The target is the self-protective colicin-like immunity protein from Saccharopolyspora.

Target sequence: MNNVIDSLPPELQGVFIAVLREYDSGLLKSLRTSSEPSQDEREAVEEILSDAFSEHRDADGEPTDRGRLIDDALGKFLLRWPVEG

Starting antibody Fv, numbered sequentially along each chain: VH: EVQLVESGGGLVQPGGSLRLSCVASGLSIKAGLMSWVRQAPGKGLEWVSAIKGLEDKTYYSDSVKGRFTISRDSSMNTLYLQMDSLRVEDTAVYFCARFVAGPDSNSKNDDIFLDYWGQGTLVTVSS VL: QSVVTQPPSVSAAPGQKVTISCSGGSFDLDDATVSWYQQLPGTAPKLLIYDNNKRASGIPDRFSGSKSGTSATLDITGLQTGDEADYYCGTYDNSLHRFVFGGGTKLTVL

Modelled complex:
């Protein structure tokens, strides 16, 4: 029962789910039903969360609080599931 | 195939500067946790610096803080170490390395280790 | 002075077993996981063991790790002359955002 989402710290799961639901709900479903993401899924998560991060900046180009959460979630994901290939 | 290739080492006088590069292939350095580790001749491994996240948060050992700057260019998949105000004790082989996390979630400290290492580049600081 | 300590050297004959210890002084290894690295002469370090006792890809099972309380060990059985190297333990300190290596242990096979 330990899916890919469960590997993230609880405090980061919410933003991870919300971003994926918005950008690619099929990927979210796949990650909820598997214990390990494929390399293609890891690349997709990196791209999606990077794009979401870039949308959460203030007028000076600094990340908002939500942007920092997105960055933290991506960082934890990639530490556990690095992109290779 | 994963490769990390360092370059930019050489001979420099105390007080001088060098910039090291580490080109990654077969892995992405975007947003992840990357580090520099050094080894003085005949000595052990010493962690030097790390960079983390899309925000490029940086961390330094006390021995280099204020003198070294870690950075990266995700578009070139390249990690950098700018070394200023070099001292004789900075003489070492410098490795870049990647952090990853293992599956353990029970420890207070994260289950983090260094799975890929470059071959290193030699920096010699001599008067 | 390393936050975690290792004996500076160990030695044994081919075919024998050695144990290399890694213990935390001021850093509580009970709150962390330990990884082990092999550095053959003139080469870069490579990962041997992660998550206390899991072998990296391609590492033979004569290398094994364990952790009990605040002490970790690397056991090498069936020693070969090609095992002659420096061995480092390492651990991550979340509070300081830093990776910590032991001082290293030189293994001589004779």
């Amino acid at each position: 029962m330990n899916n890919v989402i469960d590997s993230l710290p609880p405090e980061l799961q919410g933003v991870f789910i919300a971003v994926l639901r918005e950008y690619d709900s099929g990927l979210l479903k796949s990650l909820r039903t598997s214990s390990e993401p494929s390399q293609d899924e890891r690349e997709a998560v990196e791209e999606i969360l990077s794009d979401a991060f870039s949308e959460h900046r203030d007028a000076d180009g600094e990340p908002t609080d939500r942007g920092r959460l997105i960055d933290d979630a991506l960082g934890k994901f990639l530490l556990r599931w690095p992109v290779e290939g | 195939e994963v490769q990390l290739v360092e370059s930019g080492g050489g001979l420099v006088q105390p007080g001088g500067s060098l910039r090291l590069s580490c080109v990654a292939s077969g892995l992405s350095i975007k947003a992840g946790l990357m580090s520099w580790v050094r080894q003085a001749p005949g000595k052990g491994l010493e962690w030097v610096s790390a960079i983390k996240g899309l925000e490029d948060k940086t961390y330094y050992s006390d021995s280099v803080k204020g003198r070294f700057t870690i950075s990266r260019d995700s578009s070139m998949n390249t990690l950098y170490l700018q070394m200023d105000s070099l001292r004789v004790e900075d003489t070492a082989v410098y490795f870049c390395a990647r952090f990853v996390a293992g599956p353990d979630s029970n420890s207070k400290n994260d289950d983090i280790f260094l799975d890929y290492w470059g071959q290193g580049t030699l920096v010699t600081v001599s008067s | 002075q390393s936050v975690v300590t290792q004996p500076p050297s160990v030695s044994a004959a081919p075919g024998q077993k050695v144990t290399i210890s890694c213990s935390g002084g001021s850093f509580d290894l009970d709150d962390a996981t330990v990884s082990w690295y092999q550095q053959l002469p003139g080469t870069a370090p490579k990962l041997l063991i992660y998550d206390n006792n899991k072998r990296a890809s391609g590492i033979p099972d004569r290398f094994s790790g364990s952790k009990s309380g605040t002490s970790a060990t690397l056991d090498i059985t069936g020693l070969q002359t090609g095992d002659e190297a420096d061995y480092y333990c390492g651990t991550y300190d979340n509070s300081l955002h830093r990776f910590v290596f032991g001082g290293g242990t030189k293994l001589t096979v004779l």

All structures and binding effects described here come from computation, not measurement.

## Trial 1

With heavy-chain E55R/V100I/G102D/D110N, predicted binding gets far worse than that of the starting design, the first reference. The variant cannot be placed reliably on the target. Heavy-chain E55 and D110 originally form salt bridges with target R68 and K76. Neither replacement can keep that pairing, although the four changes cannot be judged separately.

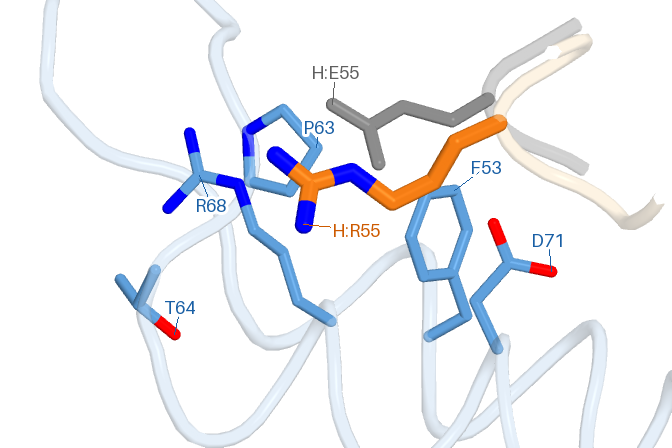
Heavy-chain E55R overlaid on the reference pose near target P63, R68 and D71, with the old side chain gray, the new one orange and target residues blue. These views use one predicted model apiece and draw its polar contacts as dashes; the text goes by what most predictions agree on, which may be fewer bonds.

## Trial 2

Carrying heavy-chain L27I/P103Y, the binder forms a far weaker predicted interaction than the reference. Heavy-chain L27 only grazes target V83 and E84, while P103 rests against target R80. Tyrosine adds bulk and releases proline's restraint on CDR-H3, but no dependable pose emerges to show whether this matters.

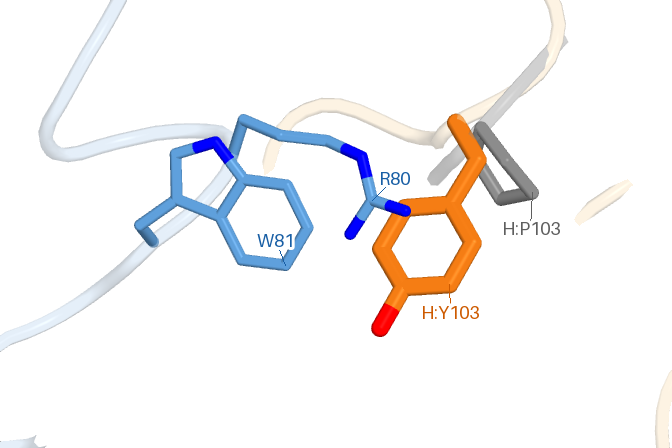
Heavy-chain P103Y overlaid on the reference pose beside target R80 and W81.

## Trial 3

Heavy-chain G32L/R98I ranks far above the reference in predicted binding and replaces it. In CDR-H1, L32 reaches target L78, where glycine made no lasting contact. Heavy-chain I98 gives up arginine's contact with target P82 and its salt bridge with E84. Elsewhere, heavy-chain K30 gains a salt bridge with target E46, while hydrogen bonds to E46 and S50 and the contact between heavy-chain V100 and target P82 disappear. The new leucine pairing plausibly helps by burying nonpolar surface, though neither change is tested alone.

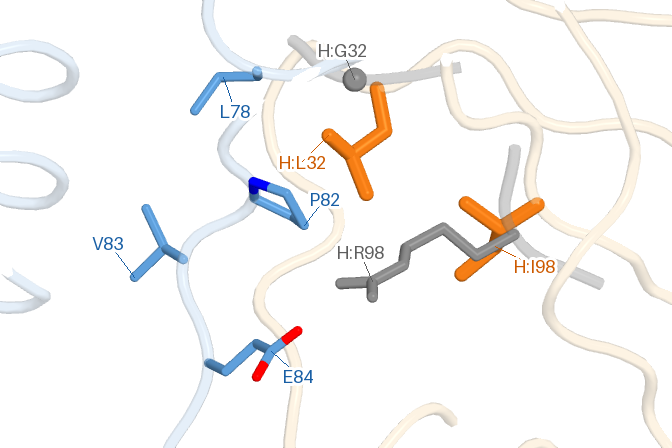
Heavy-chain G32L/R98I with target L78, P82, V83 and E84.

## Trial 4

Heavy-chain L54I/E55T/A101V with light-chain D28N makes the binder bind far worse in the model, leaving its position uncertain. In the reference, heavy-chain L54 nestles among target S50, F53, D71 and L74, and A101 forms a backbone hydrogen bond with target L79. All three heavy-chain replacements branch close to the backbone, which may crowd these contacts. Light-chain D28 has no steady partner to lose.

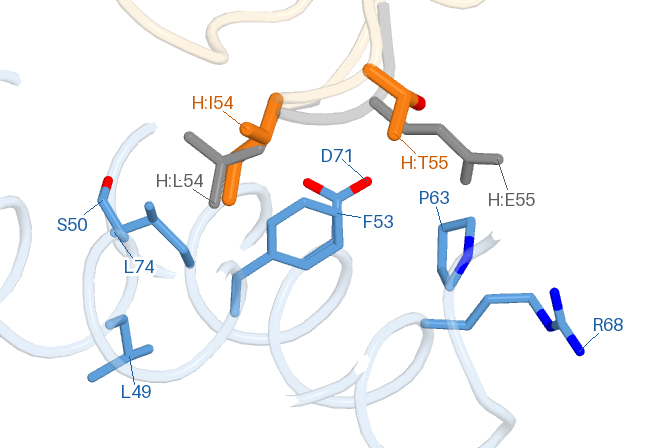
Heavy-chain L54I/E55T with target S50, F53, P63, D71 and L74.

## Trial 5

If the binder acquires heavy-chain S28T/P103L, the complex is predicted to be more stable, and both changes enter the reference. Heavy-chain T28 keeps serine's side-chain contact and backbone hydrogen bond with target V83. At heavy-chain position 103, what is by now a faint touch on target R80 becomes a hydrogen bond involving the backbone. That bond may contribute, as may threonine's extra methyl group beside the valine.

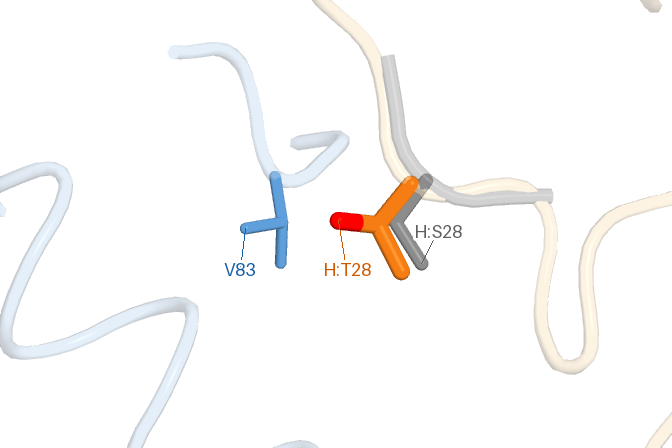
Heavy-chain S28T beside target V83.

## Trial 6

The heavy-chain F99H/L103P variant is dropped, with far worse predicted binding and no reliable pose. Heavy-chain F99 only brushes target L79, whereas L103 supplies the hydrogen bond to R80. Proline lacks a backbone NH, but the earlier references bind plausibly in the model with proline here, so that alone is an incomplete explanation.

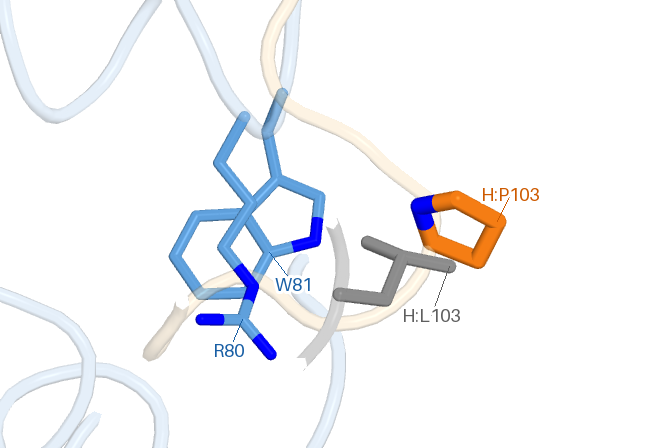
Heavy-chain L103P overlaid on the reference pose near target R80 and W81.

## Trial 7

For heavy-chain G53N/E55Q, predicted binding gets far worse, and the model finds no convincing placement. Glutamine removes the repulsion between heavy-chain E55 and target D71, yet this brings no net benefit. Heavy-chain G53 lies just within reach of D71, and the CDR-H2 loop may have little room for a side chain there.

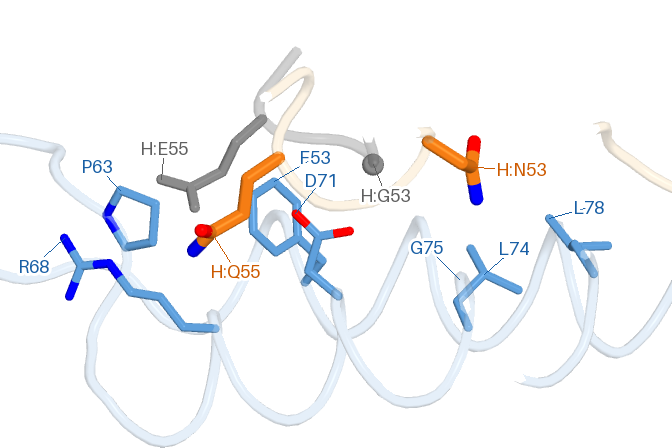
Heavy-chain G53N/E55Q overlaid on the reference pose near target F53, P63, D71 and L74.

## Trial 8

Carrying heavy-chain L27I/G102L/L103V/S105D, the binder has a weaker predicted interaction than the reference. Heavy-chain I27 preserves the contacts leucine now makes with target P82 and E84. In CDR-H3, V103 loses the hydrogen bond to target R80, L102 finds no steady partner, and D105 merely skims target P10. The lost bond, with little to replace it, may explain the decline.

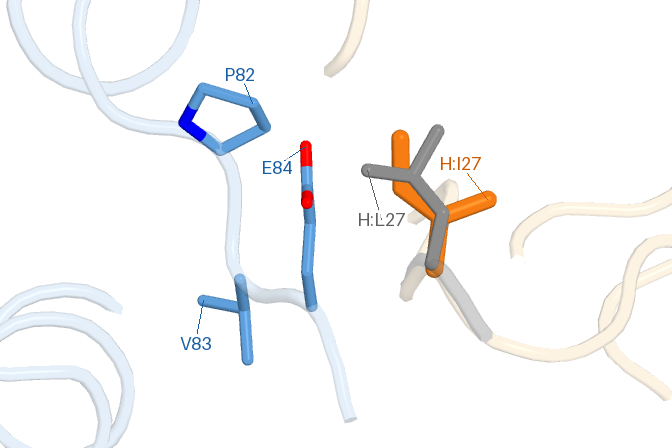
Heavy-chain L27I with target P82, V83 and E84.

## Trial 9

Heavy-chain G53Y/L103P falls far below the reference in predicted binding, without a trustworthy pose. The changes put a large ring near target D71 and alter the residue hydrogen-bonded to target R80. Both replacements of heavy-chain G53 are consistent with a need for glycine, but neither is made alone.

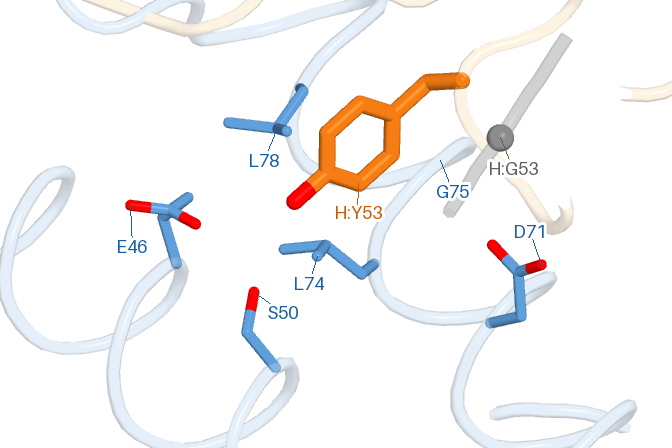
Heavy-chain G53Y overlaid on the reference pose near target D71, L74 and L78.

## Trial 10

Heavy-chain L27K/A31L/V100M/Y116N makes predicted binding far worse, and the variant's placement is unresolved. In the reference, heavy-chain L27 lies against target P82 and E84, A31 meets L74, V100 grazes L79, and Y116 hydrogen-bonds to E84. Leucine may overfill the alanine's space, and asparagine may be too short to reach E84.

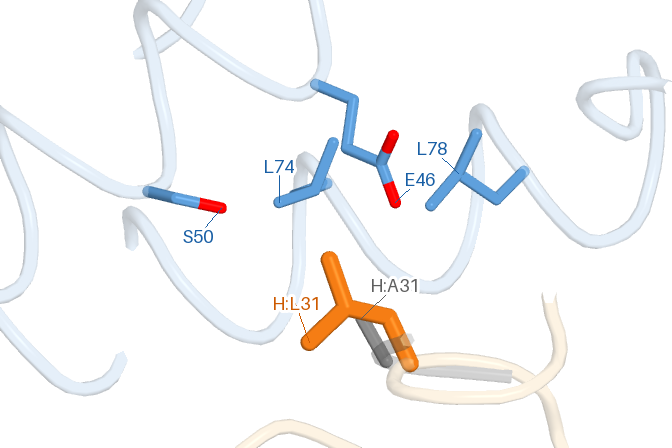
Heavy-chain A31L with target E46, S50, L74 and L78.

## Trial 11

Given heavy-chain E55Q/I112W/Y116H and light-chain N94D, the complex is expected to be far less stable. No pose is dependable enough to reveal new contacts. Tryptophan may be too large where heavy-chain I112 meets target L79, and histidine may miss the hydrogen bond that Y116 makes to target E84. Light-chain N94 has only a fleeting contact with target K76.

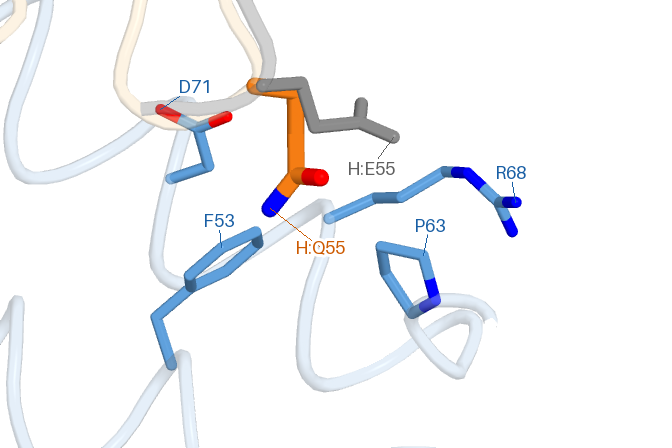
Heavy-chain E55Q overlaid on the reference pose near target F53, P63, R68 and D71.

## Trial 12

The heavy-chain F99G/L103W/S107T/N109H variant is set aside, with far worse predicted binding. Heavy-chain W103 trades the hydrogen bond with target R80 for contact with W81, while T107 and H109 only brush R80. Heavy-chain G99 stays marginally in touch with target L79, but losing the phenyl ring may leave CDR-H3 less well supported.

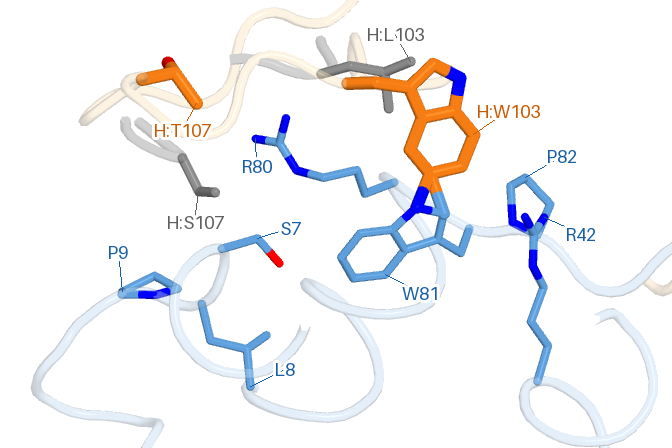
Heavy-chain L103W/S107T with target S7, P9, R80 and W81.

## Trial 13

With heavy-chain E55L/F99H/L103P/Y116R, predicted binding gets better, and this variant becomes the reference. Heavy-chain L55 keeps the contacts with target F53 and P63 and the backbone hydrogen bond to D71, and now lies against D71 without charge repulsion. Heavy-chain R116 turns a hydrogen bond with target E84 into a salt bridge. Heavy-chain H99 still grazes target L79, and P103 leans on R80.

F99H/L103P alone fares far worse in trial 6, so E55L, Y116R or both appear to make the difference. A change can be tolerated in one setting and costly in another.

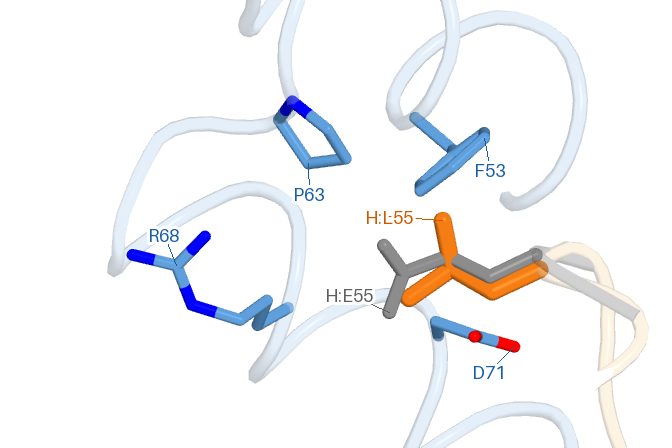
Heavy-chain E55L with target F53, P63, R68 and D71.

## Trial 14

Carrying heavy-chain G26N/L55K/A101W/P103D, the binder forms a far weaker predicted interaction and has no settled pose. Heavy-chain G26 and A101 make backbone hydrogen bonds with target G85 and L79, close approaches that larger residues could disturb. Heavy-chain K55 and D103 offer charges complementary to target D71 and R80, but these do not rescue the combination.

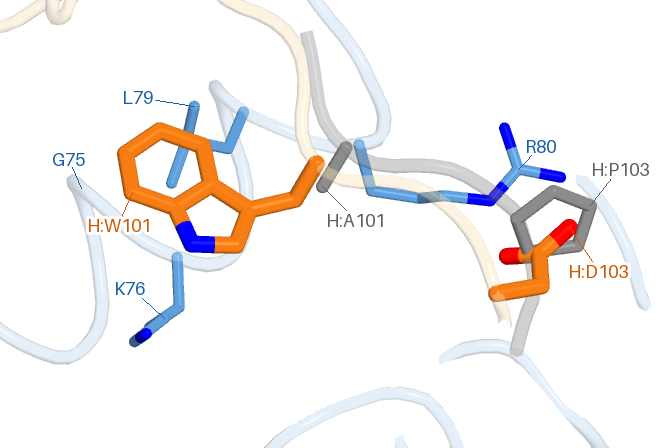
Heavy-chain A101W/P103D overlaid on the reference pose near target K76, L79 and R80.

## Trial 15

Heavy-chain L27G/L55V ranks far below the reference in predicted binding. Heavy-chain G27 loses leucine's contact with target P82, and the shorter V55 retains target F53 and D71 but no longer reaches P63. The backbone hydrogen bond between heavy-chain T28 and target V83 also disappears, as does the salt bridge between heavy-chain D110 and target K76. Trimming the two leucines seems to loosen the wider interface.

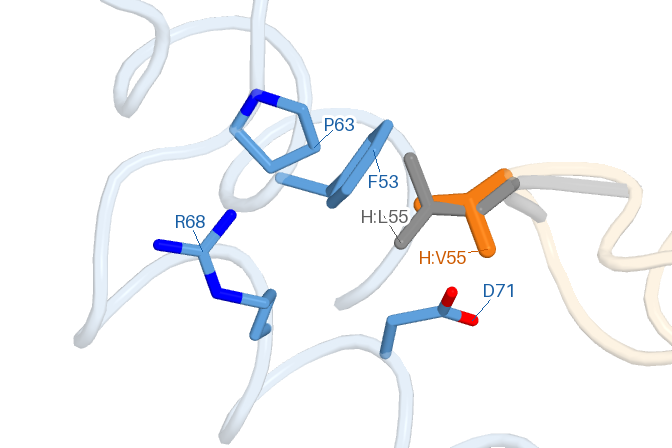
Heavy-chain L55V with target F53, P63, R68 and D71.

## The final design

The best design is that of trial 13, which carries heavy-chain S28T/G32L/E55L/R98I/F99H/Y116R, with position 103 back to proline. Its predicted binding is far better than that of the start, and its interface is modelled with confidence.

Final sequence: VH: EVQLVESGGGLVQPGGSLRLSCVASGLTIKALLMSWVRQAPGKGLEWVSAIKGLLDKTYYSDSVKGRFTISRDSSMNTLYLQMDSLRVEDTAVYFCAIHVAGPDSNSKNDDIFLDRWGQGTLVTVSS VL: QSVVTQPPSVSAAPGQKVTISCSGGSFDLDDATVSWYQQLPGTAPKLLIYDNNKRASGIPDRFSGSKSGTSATLDITGLQTGDEADYYCGTYDNSLHRFVFGGGTKLTVL

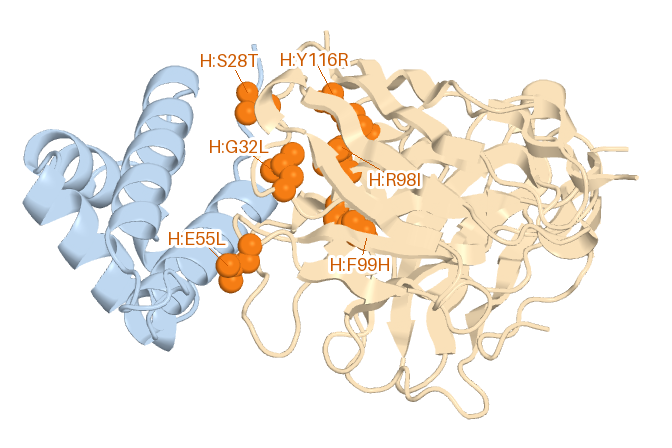
The final complex, with the target pale blue, the binder pale orange and side chains that differ from the start as orange spheres.

## What the target wants

The predictions favor a largely nonpolar interface carried by the heavy chain. Leucines at heavy-chain positions 54 and 55 cover the target surface around F53, P63, D71 and L74, while L27, L32 and L33 meet target P82, L78 and L79. Small residues suit the close approaches: heavy-chain A31 beside target L74, and G26, T28 and A101 making backbone hydrogen bonds with target G85, V83 and L79. Around these, heavy-chain K30, D110 and R116 pair with the opposite charges of target E46, K76 and E84. Heavy-chain position 103, beside target R80, accepts leucine or proline depending on the other changes.

The predictions disfavor combinations that enlarge heavy-chain G26, A31, G53 or A101, shorten the leucines at 27 and 55, or put an aromatic ring at 103. At heavy-chain position 55, removing the negative charge is not sufficient, and leucine is the only replacement found in an improved design. Because every trial combines changes, these preferences remain inferences about the individual positions.